# Substitutions in a minibinder against KhpA

The starting design is a 70-residue helical minibinder set against the bacterial RNA-binding protein KhpA.

Target sequence: MTQTVQATLEKLVKALVEHPEEVVITPIEGDGTVVFEVQVNPEDSGKIIGKKGRTINALRTIIRSSANTGTKKVIMELVG

Starting design: SSEEAKEALFVFADVALEVVKNDLNLSEDEILALIEERFRKKYGRPVTPEQKAINRVFVEGFVAVKRDQQ

In silico complex, binder last:
Amino acid sequence: MTQTVQATLEKLVKALVEHPEEVVITPIEGDGTVVFEVQVNPEDSGKIIGKKGRTINALRTIIRSSANTGTKKVIMELVG
Amino acid sequence: SSEEAKEALFVFADVALEVVKNDLNLSEDEILALIEERFRKKYGRPVTPEQKAINRVFVEGFVAVKRDQQ
């Protein structure tokens, strides 16, 4: 589950940025939660956030919808 | 293009939520067709062949994650 969500998120983020080679996704697994920390080139941060946060919220919707919500919370954070 | 990719992402997010919220049992091809239909309706143009290929990869990933959780 974590590896598949990570791979899916990586593909989505790489499609949105100008510097896909600088995309790094790090899963941080906790008790009942997985946080995916997303790193991108600083020039691409705005592309991931989007107007009024619409892009990052769409990404969160997709990974949350694809991951089971019953036993583990999946969280995406843009770091940097 | 980057703009088309963002547009397709918004459509995909809406479709993915609907599939999960309503417990729909759609194939990868059916989900992809929904994305393309809604994209055309919302933006007044078909997805490019390049974006269609990208959408299929996203849909395959989405379905794989759902299957891993059953």
């Amino acid at each position: 589950m974590t590896q598949t969500v990570q791979a899916t998120l990586e593909k989505l983020v790489k499609a949105l940025v100008e510097h896909p080679e600088e995309v790094v996704i790090t899963p941080i697994e906790g008790d009942g939660t997985v946080v995916f920390e997303v790193q991108v080139n600083p020039e691409d941060s705005g592309k991931i956030i989007g107007k009024k946060g619409r892009t990052i919220n769409a990404l969160r919707t997709i990974i949350r919808s694809s991951a089971n919500t019953g036993t583990k919370k999946v969280i995406m954070e843009l770091v940097g | 293009s980057s703009e088309e990719a963002k547009e397709a992402l918004f459509v995909f997010a809406d479709v993915a939520l609907e599939v999960v919220k309503n417990d729909l049992n759609l194939s990868e091809d059916e989900i992809l067709a929904l994305i393309e239909e809604r994209f055309r309706k919302k933006y007044g143009r078909p997805v490019t062949p390049e974006q269609k290929a990208i959408n299929r990869v996203f849909v395959e990933g989405f379905v794989a994650v759902k299957r891993d959780q059953q």

All structures and binding effects here are computational predictions, with no experiments behind them.

The binder meets KhpA with its first and third helices. On helix 1, Leu9, Phe10, Phe12, Ala13 and Val20 follow the target's helical stretch from Arg54 to Ser65, with additional contacts to target Leu12 and Leu16. On helix 3, Val57 and Phe58 lie around target Lys11, while Phe62, Val65, Asp68 and Gln69 cover the region where the target's N-terminus approaches its Ser66 and Ala67. This design is the first running best.

## Trial 1: Ile54→Phe and Asp68→Ala

What happens when helix 3 gains an aromatic ring at position 54 and loses an acid at position 68?

Result: The pair is predicted to improve binding greatly, and both substitutions enter the running best. Ile54 has no steady target contact, whereas Phe54 reaches target Ala15. Ala68 gives up the aspartate's hydrogen bond to target Thr4 and rests against target Met1. Added nonpolar contact may explain the gain, but neither substitution can be credited separately.

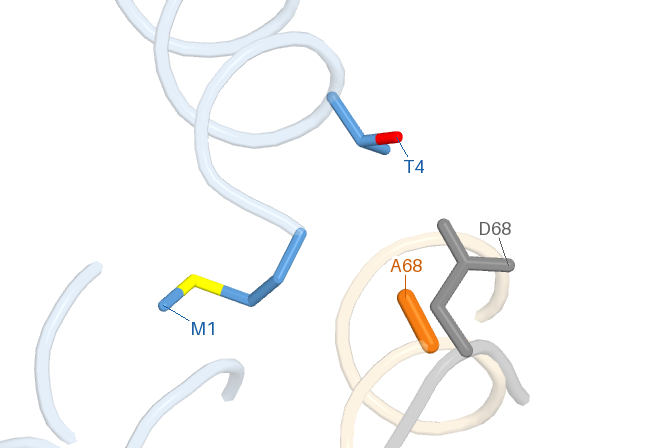
Asp68→Ala beside target Met1 and Thr4, with the old side chain gray, the new one orange and target residues blue. The close-ups each come from a single predicted structure, whose polar contacts are dashed; the text counts only contacts that most of the models share.

## Trial 2: Gln69→Asn

Does it matter if the amide side chain near the end of helix 3 is one carbon shorter?

Result: Gln69→Asn is predicted to leave binding about the same, so Gln69 stays. Glutamine touches target Ala67 and hydrogen-bonds to the backbone of target Gly70. Asparagine bonds instead to the backbone of target Ser66 and Ala67, suggesting that either amide can find partners here.

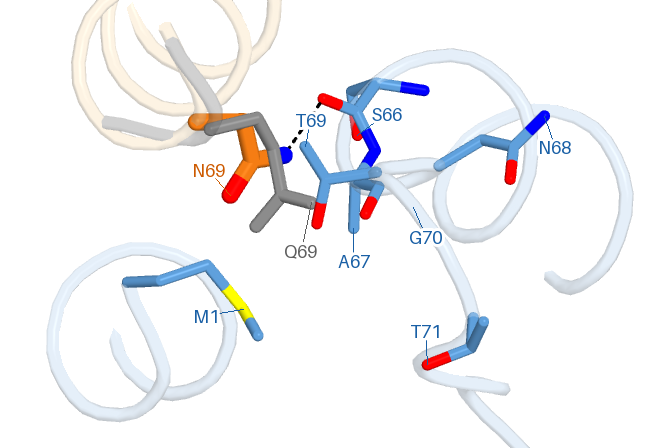
Gln69→Asn with target Met1 and Ser66 through Thr71.

## Trial 3: Gln69→Asp

How does an acid fare at the same position?

Result: Gln69→Asp is predicted to impair binding severely. Aspartate keeps the contact with target Ala67 and the backbone bond to Gly70, and adds hydrogen bonding to target Thr69, so the contacts alone do not explain the loss. Since the similarly sized asparagine is tolerated, the cost may lie in drawing a charged group out of water.

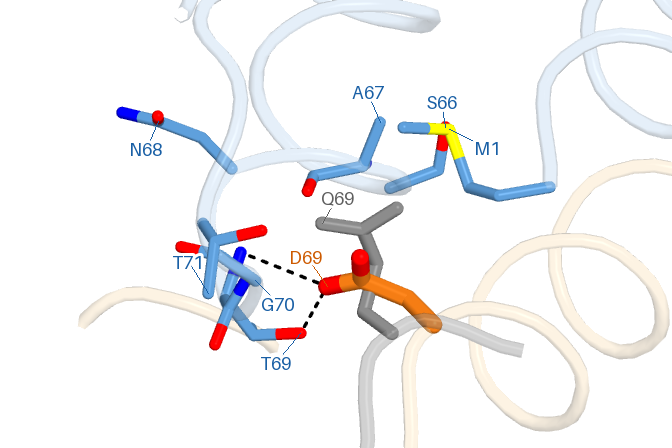
Gln69→Asp among target residues including Ala67, Thr69 and Gly70.

## Trial 4: Ala5→Phe and Gln69→Asn

What if asparagine at position 69 comes with a phenylalanine early in helix 1?

Result: Together they are predicted to impair binding. Ala5 touches only target Ala15, while Phe5 also reaches target Leu12 and Leu16, and Asn69 bonds to the backbone of target Ser66. However, binder Ser2 loses its hydrogen bond to the target's Leu16 backbone, and binder Phe54 and Val57 lose target Ala15 and Lys11, respectively. As Gln69→Asn alone changes little, the new ring may be crowding its neighbors.

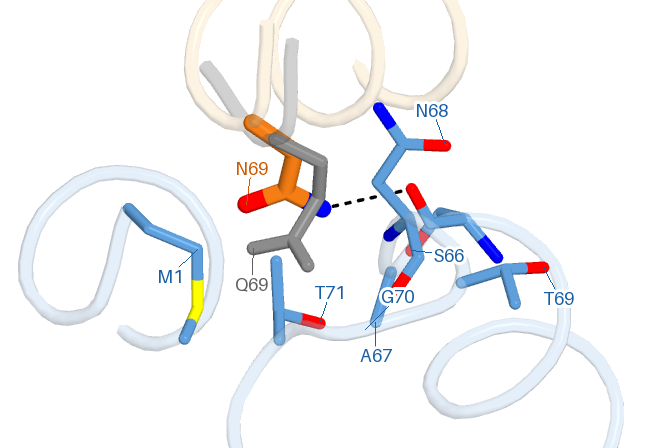
Gln69→Asn, one of the paired substitutions, near target Met1, Ser66 and Ala67.

## Trial 5: Phe58→Ile

What follows when a branched aliphatic side chain replaces this ring on helix 3?

Result: The substitution is predicted to impair binding. Both side chains contact target Leu12, and the variant even adds contacts from binder Phe54 to target Leu12 and from binder Gln69 to target Thr69. The contacts offer no clear cause, though the ring may fill the space better.

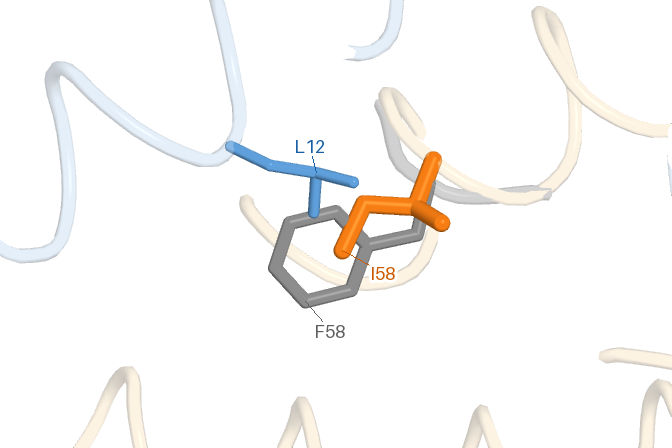
Phe58→Ile next to target Leu12.

## Trial 6: Ser2→Asp and Phe62→Thr

How does the design respond to an acid at the start of helix 1 and a threonine in helix 3?

Result: This combination is predicted to impair binding sharply. In the running best, Ser2 hydrogen-bonds to the backbone of target Leu16, and Phe62 covers target Ser65 and Ser66. The variant cannot be placed reliably on the target, and either substitution could be responsible.

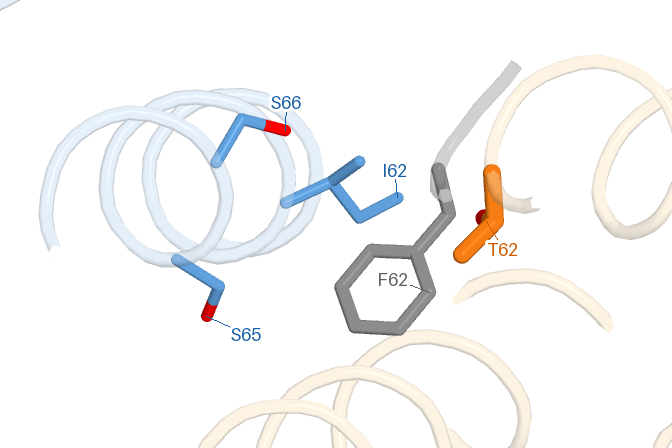
Phe62→Thr with target Ile62, Ser65 and Ser66.

## Trial 7: Leu17→Tyr and Phe58→Met

What comes of adding a ring to helix 1 while removing one from helix 3?

Result: The two substitutions are predicted to impair binding greatly. Leu17 rests on target Thr61, but Tyr17 only grazes target Thr61 and Ser65. Met58 keeps the contact with target Leu12. Elsewhere, binder Ser2 loses its bond to target Leu16 and binder Phe10 loses target Thr55, which may reflect a shift of helix 1 caused by either change.

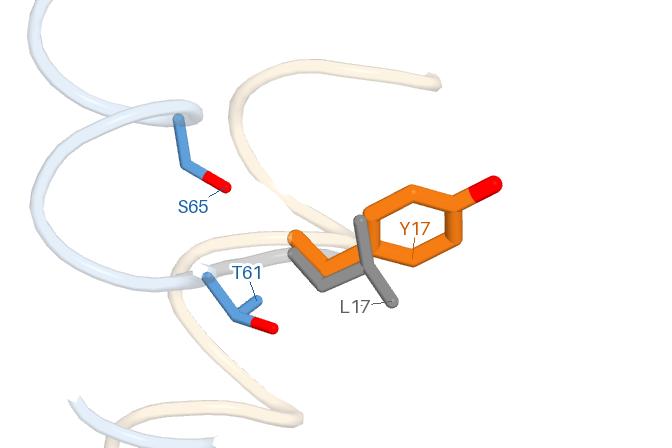
Leu17→Tyr alongside target Thr61 and Ser65.

## Trial 8: Phe10→Ala

What is the effect of trimming this helix 1 side chain to a methyl group?

Result: Phe10→Ala is predicted to impair binding severely. The ring lies across target Arg54, Thr55 and Ala58, and without it no dependable bound arrangement emerges. Alanine is probably too small to cover that surface.

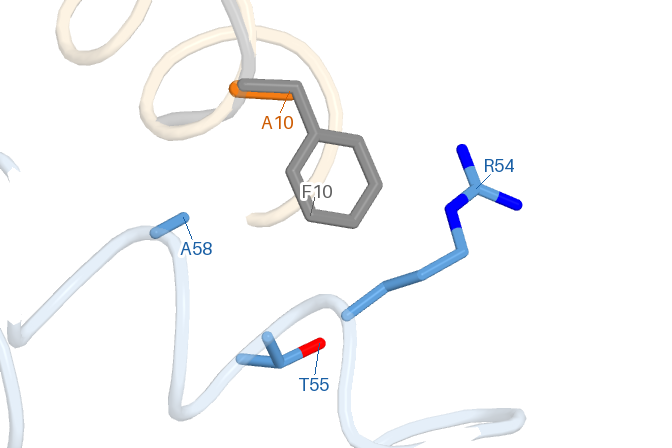
Phe10→Ala, with the variant laid onto the earlier design's pose, beside target Arg54, Thr55 and Ala58.

## Trial 9: Phe12→Gln

And if a nearby ring on helix 1 gives way to a polar amide?

Result: Phe12→Gln is predicted to improve binding greatly and joins the running best. Phe12 sits against target Ile62, whereas Gln12 only brushes target Leu12 and Ile62. Around it, binder Phe58 moves from target Leu12 to Ile62, binder Phe54 picks up target Leu12, and binder Gln69 gains a bond to the target's Ser66 backbone. Removing the ring may let helix 3 settle more snugly.

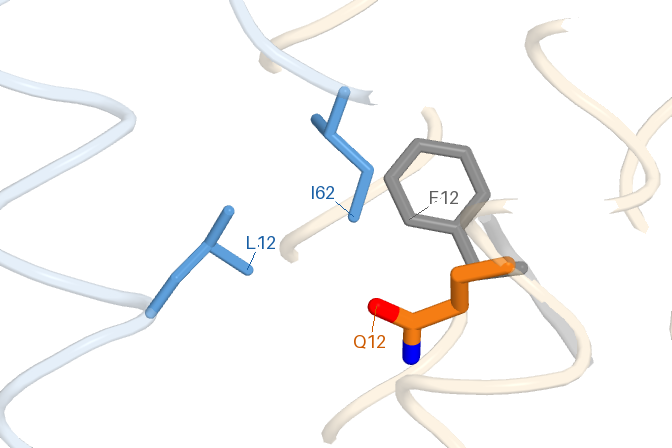
Phe12→Gln with target Leu12 and Ile62.

## Trial 10: Phe10→Asp

With target Arg54 close by, what does a negative charge do at binder position 10?

Result: It is predicted to impair binding heavily. Phe10 contacts target Arg54 and Ala58 in the running best, while the aspartate variant has no trustworthy placement. Any attraction to the arginine apparently cannot replace the ring's broad nonpolar face.

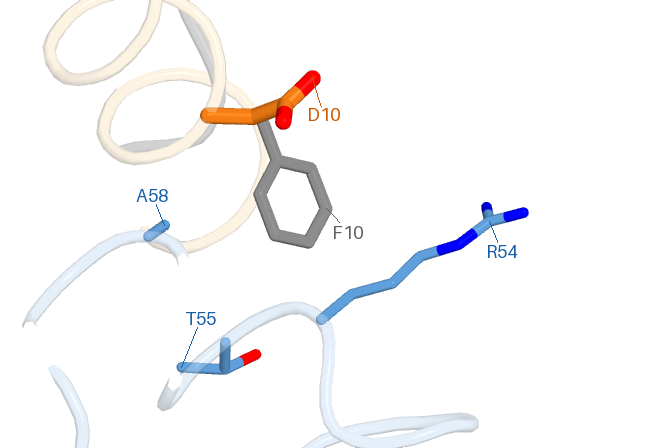
Phe10→Asp with target Arg54, Thr55 and Ala58.

## Trial 11: Ala13→Gln

How does a longer, polar side chain fare in the middle of helix 1?

Result: Binding is predicted to be essentially unchanged, and Ala13 stays. Glutamine touches target Ala58, Thr61 and Ile62 just as alanine does, and binder Gln69 gains a bond to the target's Ala67 backbone. The site seems to have room for the extra length without rewarding it.

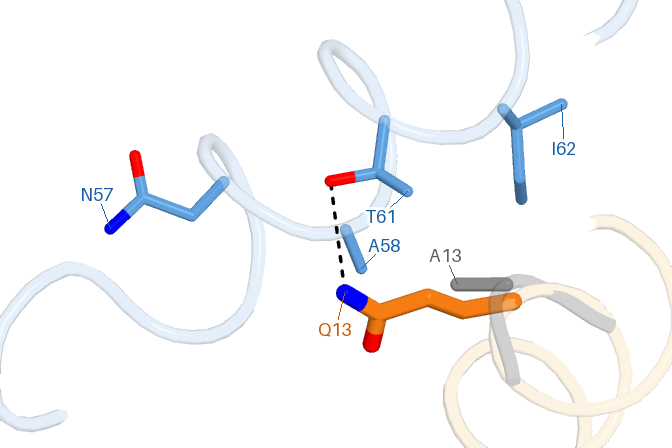
Ala13→Gln near target Asn57, Ala58, Thr61 and Ile62.

## Trial 12: Phe54→Met

What happens when flexible methionine takes the place of this helix 3 ring?

Result: Phe54→Met is predicted to impair binding greatly. Methionine still touches target Leu12 and Ala15, and binder Ala5 and Leu9 gain contacts on that patch. Farther along the helix, however, binder Gln69 loses its backbone bonds to target Thr69 and Gly70. A rigid ring at position 54 may help seat the whole helix.

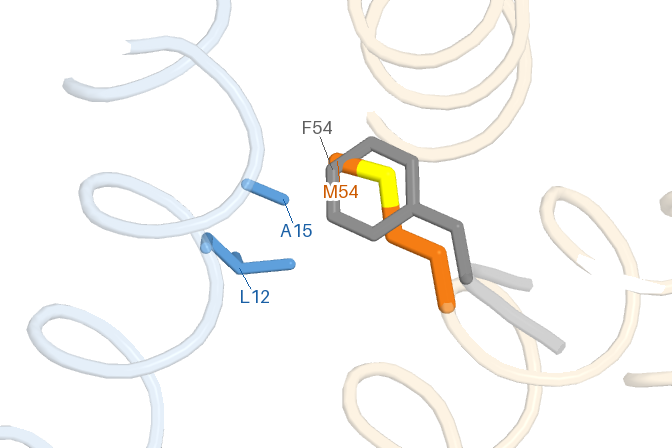
Phe54→Met beside target Leu12 and Ala15.

## Trial 13: Ala16→Leu

What does more hydrophobic bulk do at this helix 1 position?

Result: Ala16→Leu is predicted to impair binding. Alanine scarcely reaches target Ser65, while leucine lies against both Ser65 and Ile62 of the target. Binder Gln69 meanwhile trades its backbone bonds to target Thr69 and Gly70 for bonding to Ala67. The local gain may come at the expense of the fit elsewhere.

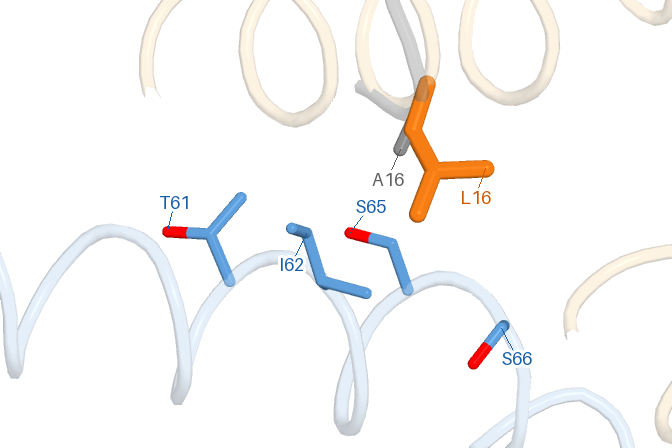
Ala16→Leu with target Thr61, Ile62, Ser65 and Ser66.

## Trial 14: Gln69→Met

How does a nonpolar side chain of similar length compare with glutamine at the end of helix 3?

Result: Methionine is predicted to impair binding sharply. It stays in contact with target Met1 and Ala67 and touches Gly70, but the hydrogen bonds to target Ser66, Thr69 and Gly70 disappear. Taken with the asparagine and aspartate variants, this suggests that the target loop prefers a polar but uncharged partner.

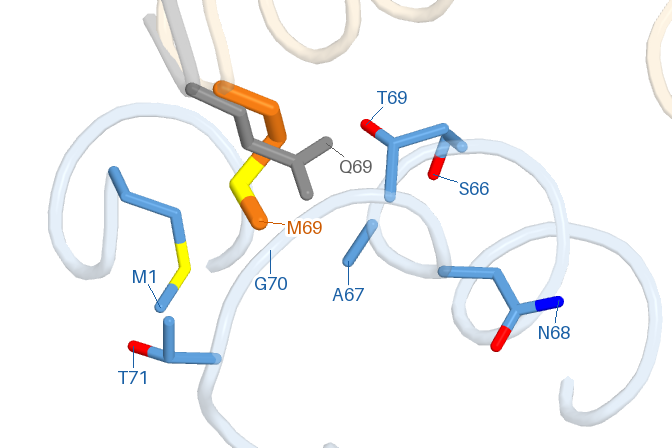
Gln69→Met near target Met1 and Ser66 through Thr71.

## Trial 15: Val65→Leu and Gln69→Leu

What if both of these helix 3 positions become leucine?

Result: The pair is predicted to impair binding severely. In the running best, Val65 nestles among target Thr4, Val5, Ser66 and Ala67, and Gln69 hydrogen-bonds to the adjoining loop. The variant's position on the target is uncertain. Losing the amide is a plausible cause, though extra bulk at position 65 could contribute.

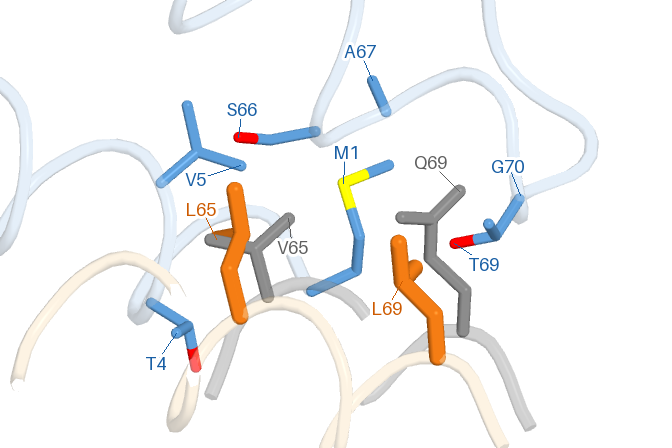
Val65→Leu and Gln69→Leu with target residues including Met1, Thr4, Val5, Ser66 and Ala67.

## Trial 16: Ala64→His

What is the effect of a histidine on helix 3 near the target's N-terminus?

Result: Ala64→His is predicted to impair binding. Histidine turns a glancing contact with target Thr4 into a firm one, but binder Val65 loses target Ala67, and binder Gln69 loses its backbone bonds to target Ser66 and Thr69. The larger residue may nudge the helix end away from the loop.

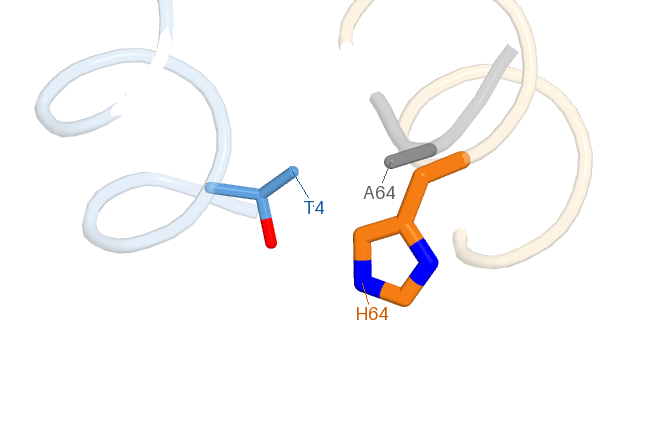
Ala64→His next to target Thr4.

## Trial 17: Phe10→Tyr

What changes if position 10 keeps its ring and gains a hydroxyl group?

Result: Tyrosine is predicted to impair binding greatly. It preserves the contacts with target Arg54 and Ala58 and adds a hydrogen bond to target Thr55, while binder Gln69 loses its backbone bond to target Thr69. These changes hardly account for so large a loss; perhaps the hydroxyl costs more to bury than its bond repays.

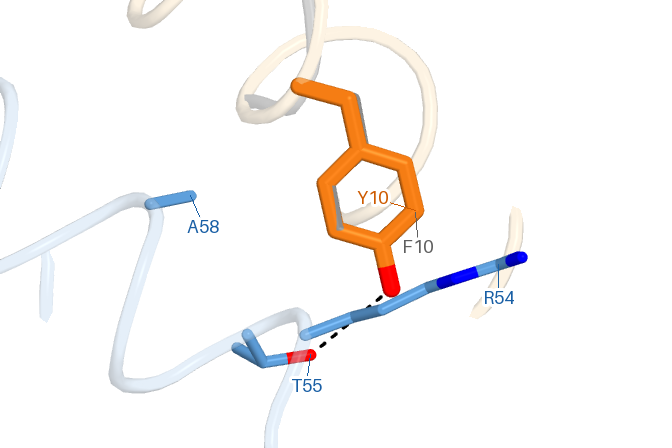
Phe10→Tyr beside target Arg54, Thr55 and Ala58.

## Trial 18: Phe10→Leu and Val65→Leu

How does the binder fare with a new leucine on each contacting helix?

Result: These substitutions are predicted to impair binding heavily. Leu10 keeps target Arg54 but loses Ala58, and Leu65 keeps target Thr4, Val5 and Ser66 but loses Ala67. Both positions remain hydrophobic, so shape probably matters, although their effects cannot be separated.

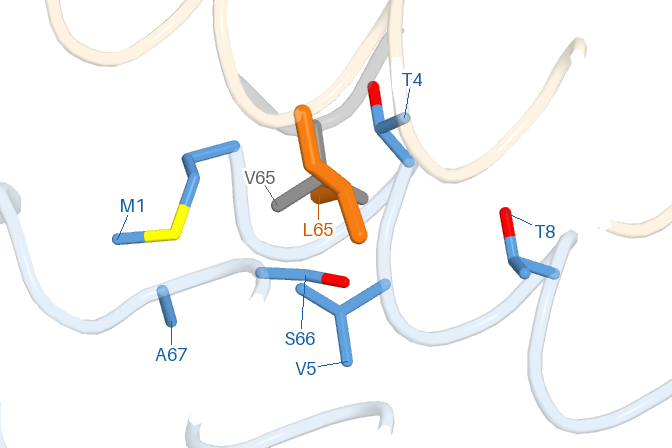
Val65→Leu among target residues including Thr4, Val5, Ser66 and Ala67.

## Trial 19: Val20→Lys

What happens when a long, positively charged side chain replaces valine late in helix 1?

Result: Val20→Lys is predicted to improve binding and enters the running best. Valine touches target Ser65 and Asn68, while lysine keeps Ser65 and hydrogen-bonds to the backbone of target Ala67. Binder Gln69 shifts hydrogen bonding from target Thr69 to Asn68, and binder Val65 loses target Ala67. The benefit may come from lysine's reach, which brings a donor to the loop backbone.

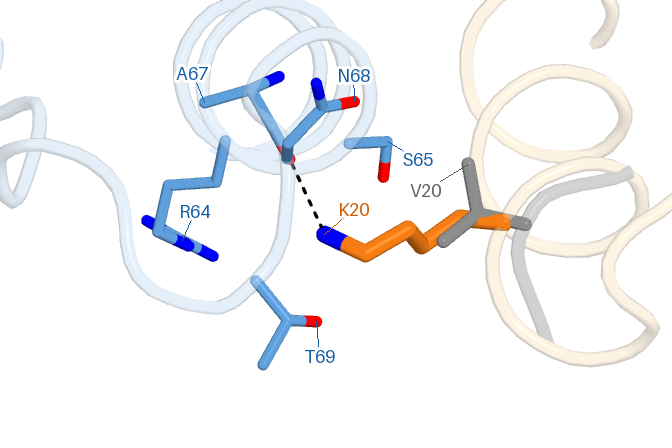
Val20→Lys with target Arg64, Ser65, Ala67, Asn68 and Thr69.

## The overall best design

The best design carries Phe12→Gln, Val20→Lys, Ile54→Phe and Asp68→Ala. Together they are predicted to improve binding greatly over the start, and the interface is modelled with confidence.

Final design: SSEEAKEALFVQADVALEVKKNDLNLSEDEILALIEERFRKKYGRPVTPEQKAFNRVFVEGFVAVKRAQQ

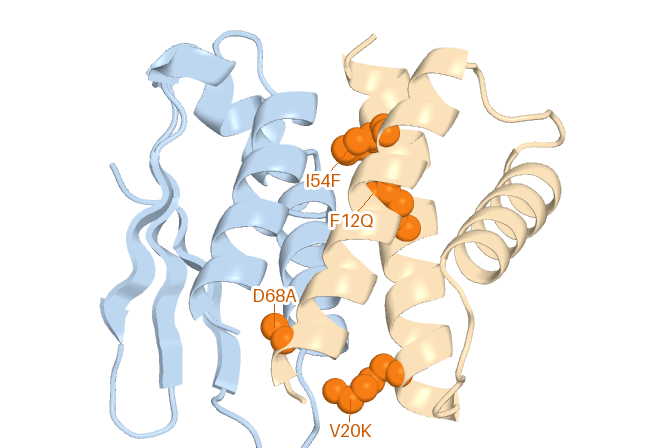
The whole final complex, with the target pale blue, the binder pale orange and side chains that differ from the start as orange spheres.

## What does KhpA want from a binder?

The predictions favor a closely fitted nonpolar face against the target's helices. On binder helix 1, Leu9, Ala13 and Ala16 gather around target Ile62, and Phe10 covers target Arg54 and Ala58. On helix 3, Phe54 meets target Leu12, Ala15 and Leu16, Phe58 meets target Ile62, Phe62 covers target Ser65 and Ser66, and Val65 lies by target Thr4 and Val5. Single substitutions support phenylalanine at positions 10, 54 and 58, whereas the evidence for Phe62 and Val65 comes only from paired changes.

At the target loop beginning with Ala67, the predictions favor side chains that hydrogen-bond to the backbone: lysine at binder position 20 and a neutral amide at 69. They also prefer glutamine to phenylalanine at binder position 12.

They disfavor acids at binder positions 10 and 69, alanine or even tyrosine at 10, a nonpolar residue at 69, and added bulk at 16, 64 and probably 5. Those bulkier residues gain contacts locally while others are lost elsewhere, so a substitution is best judged across the whole interface.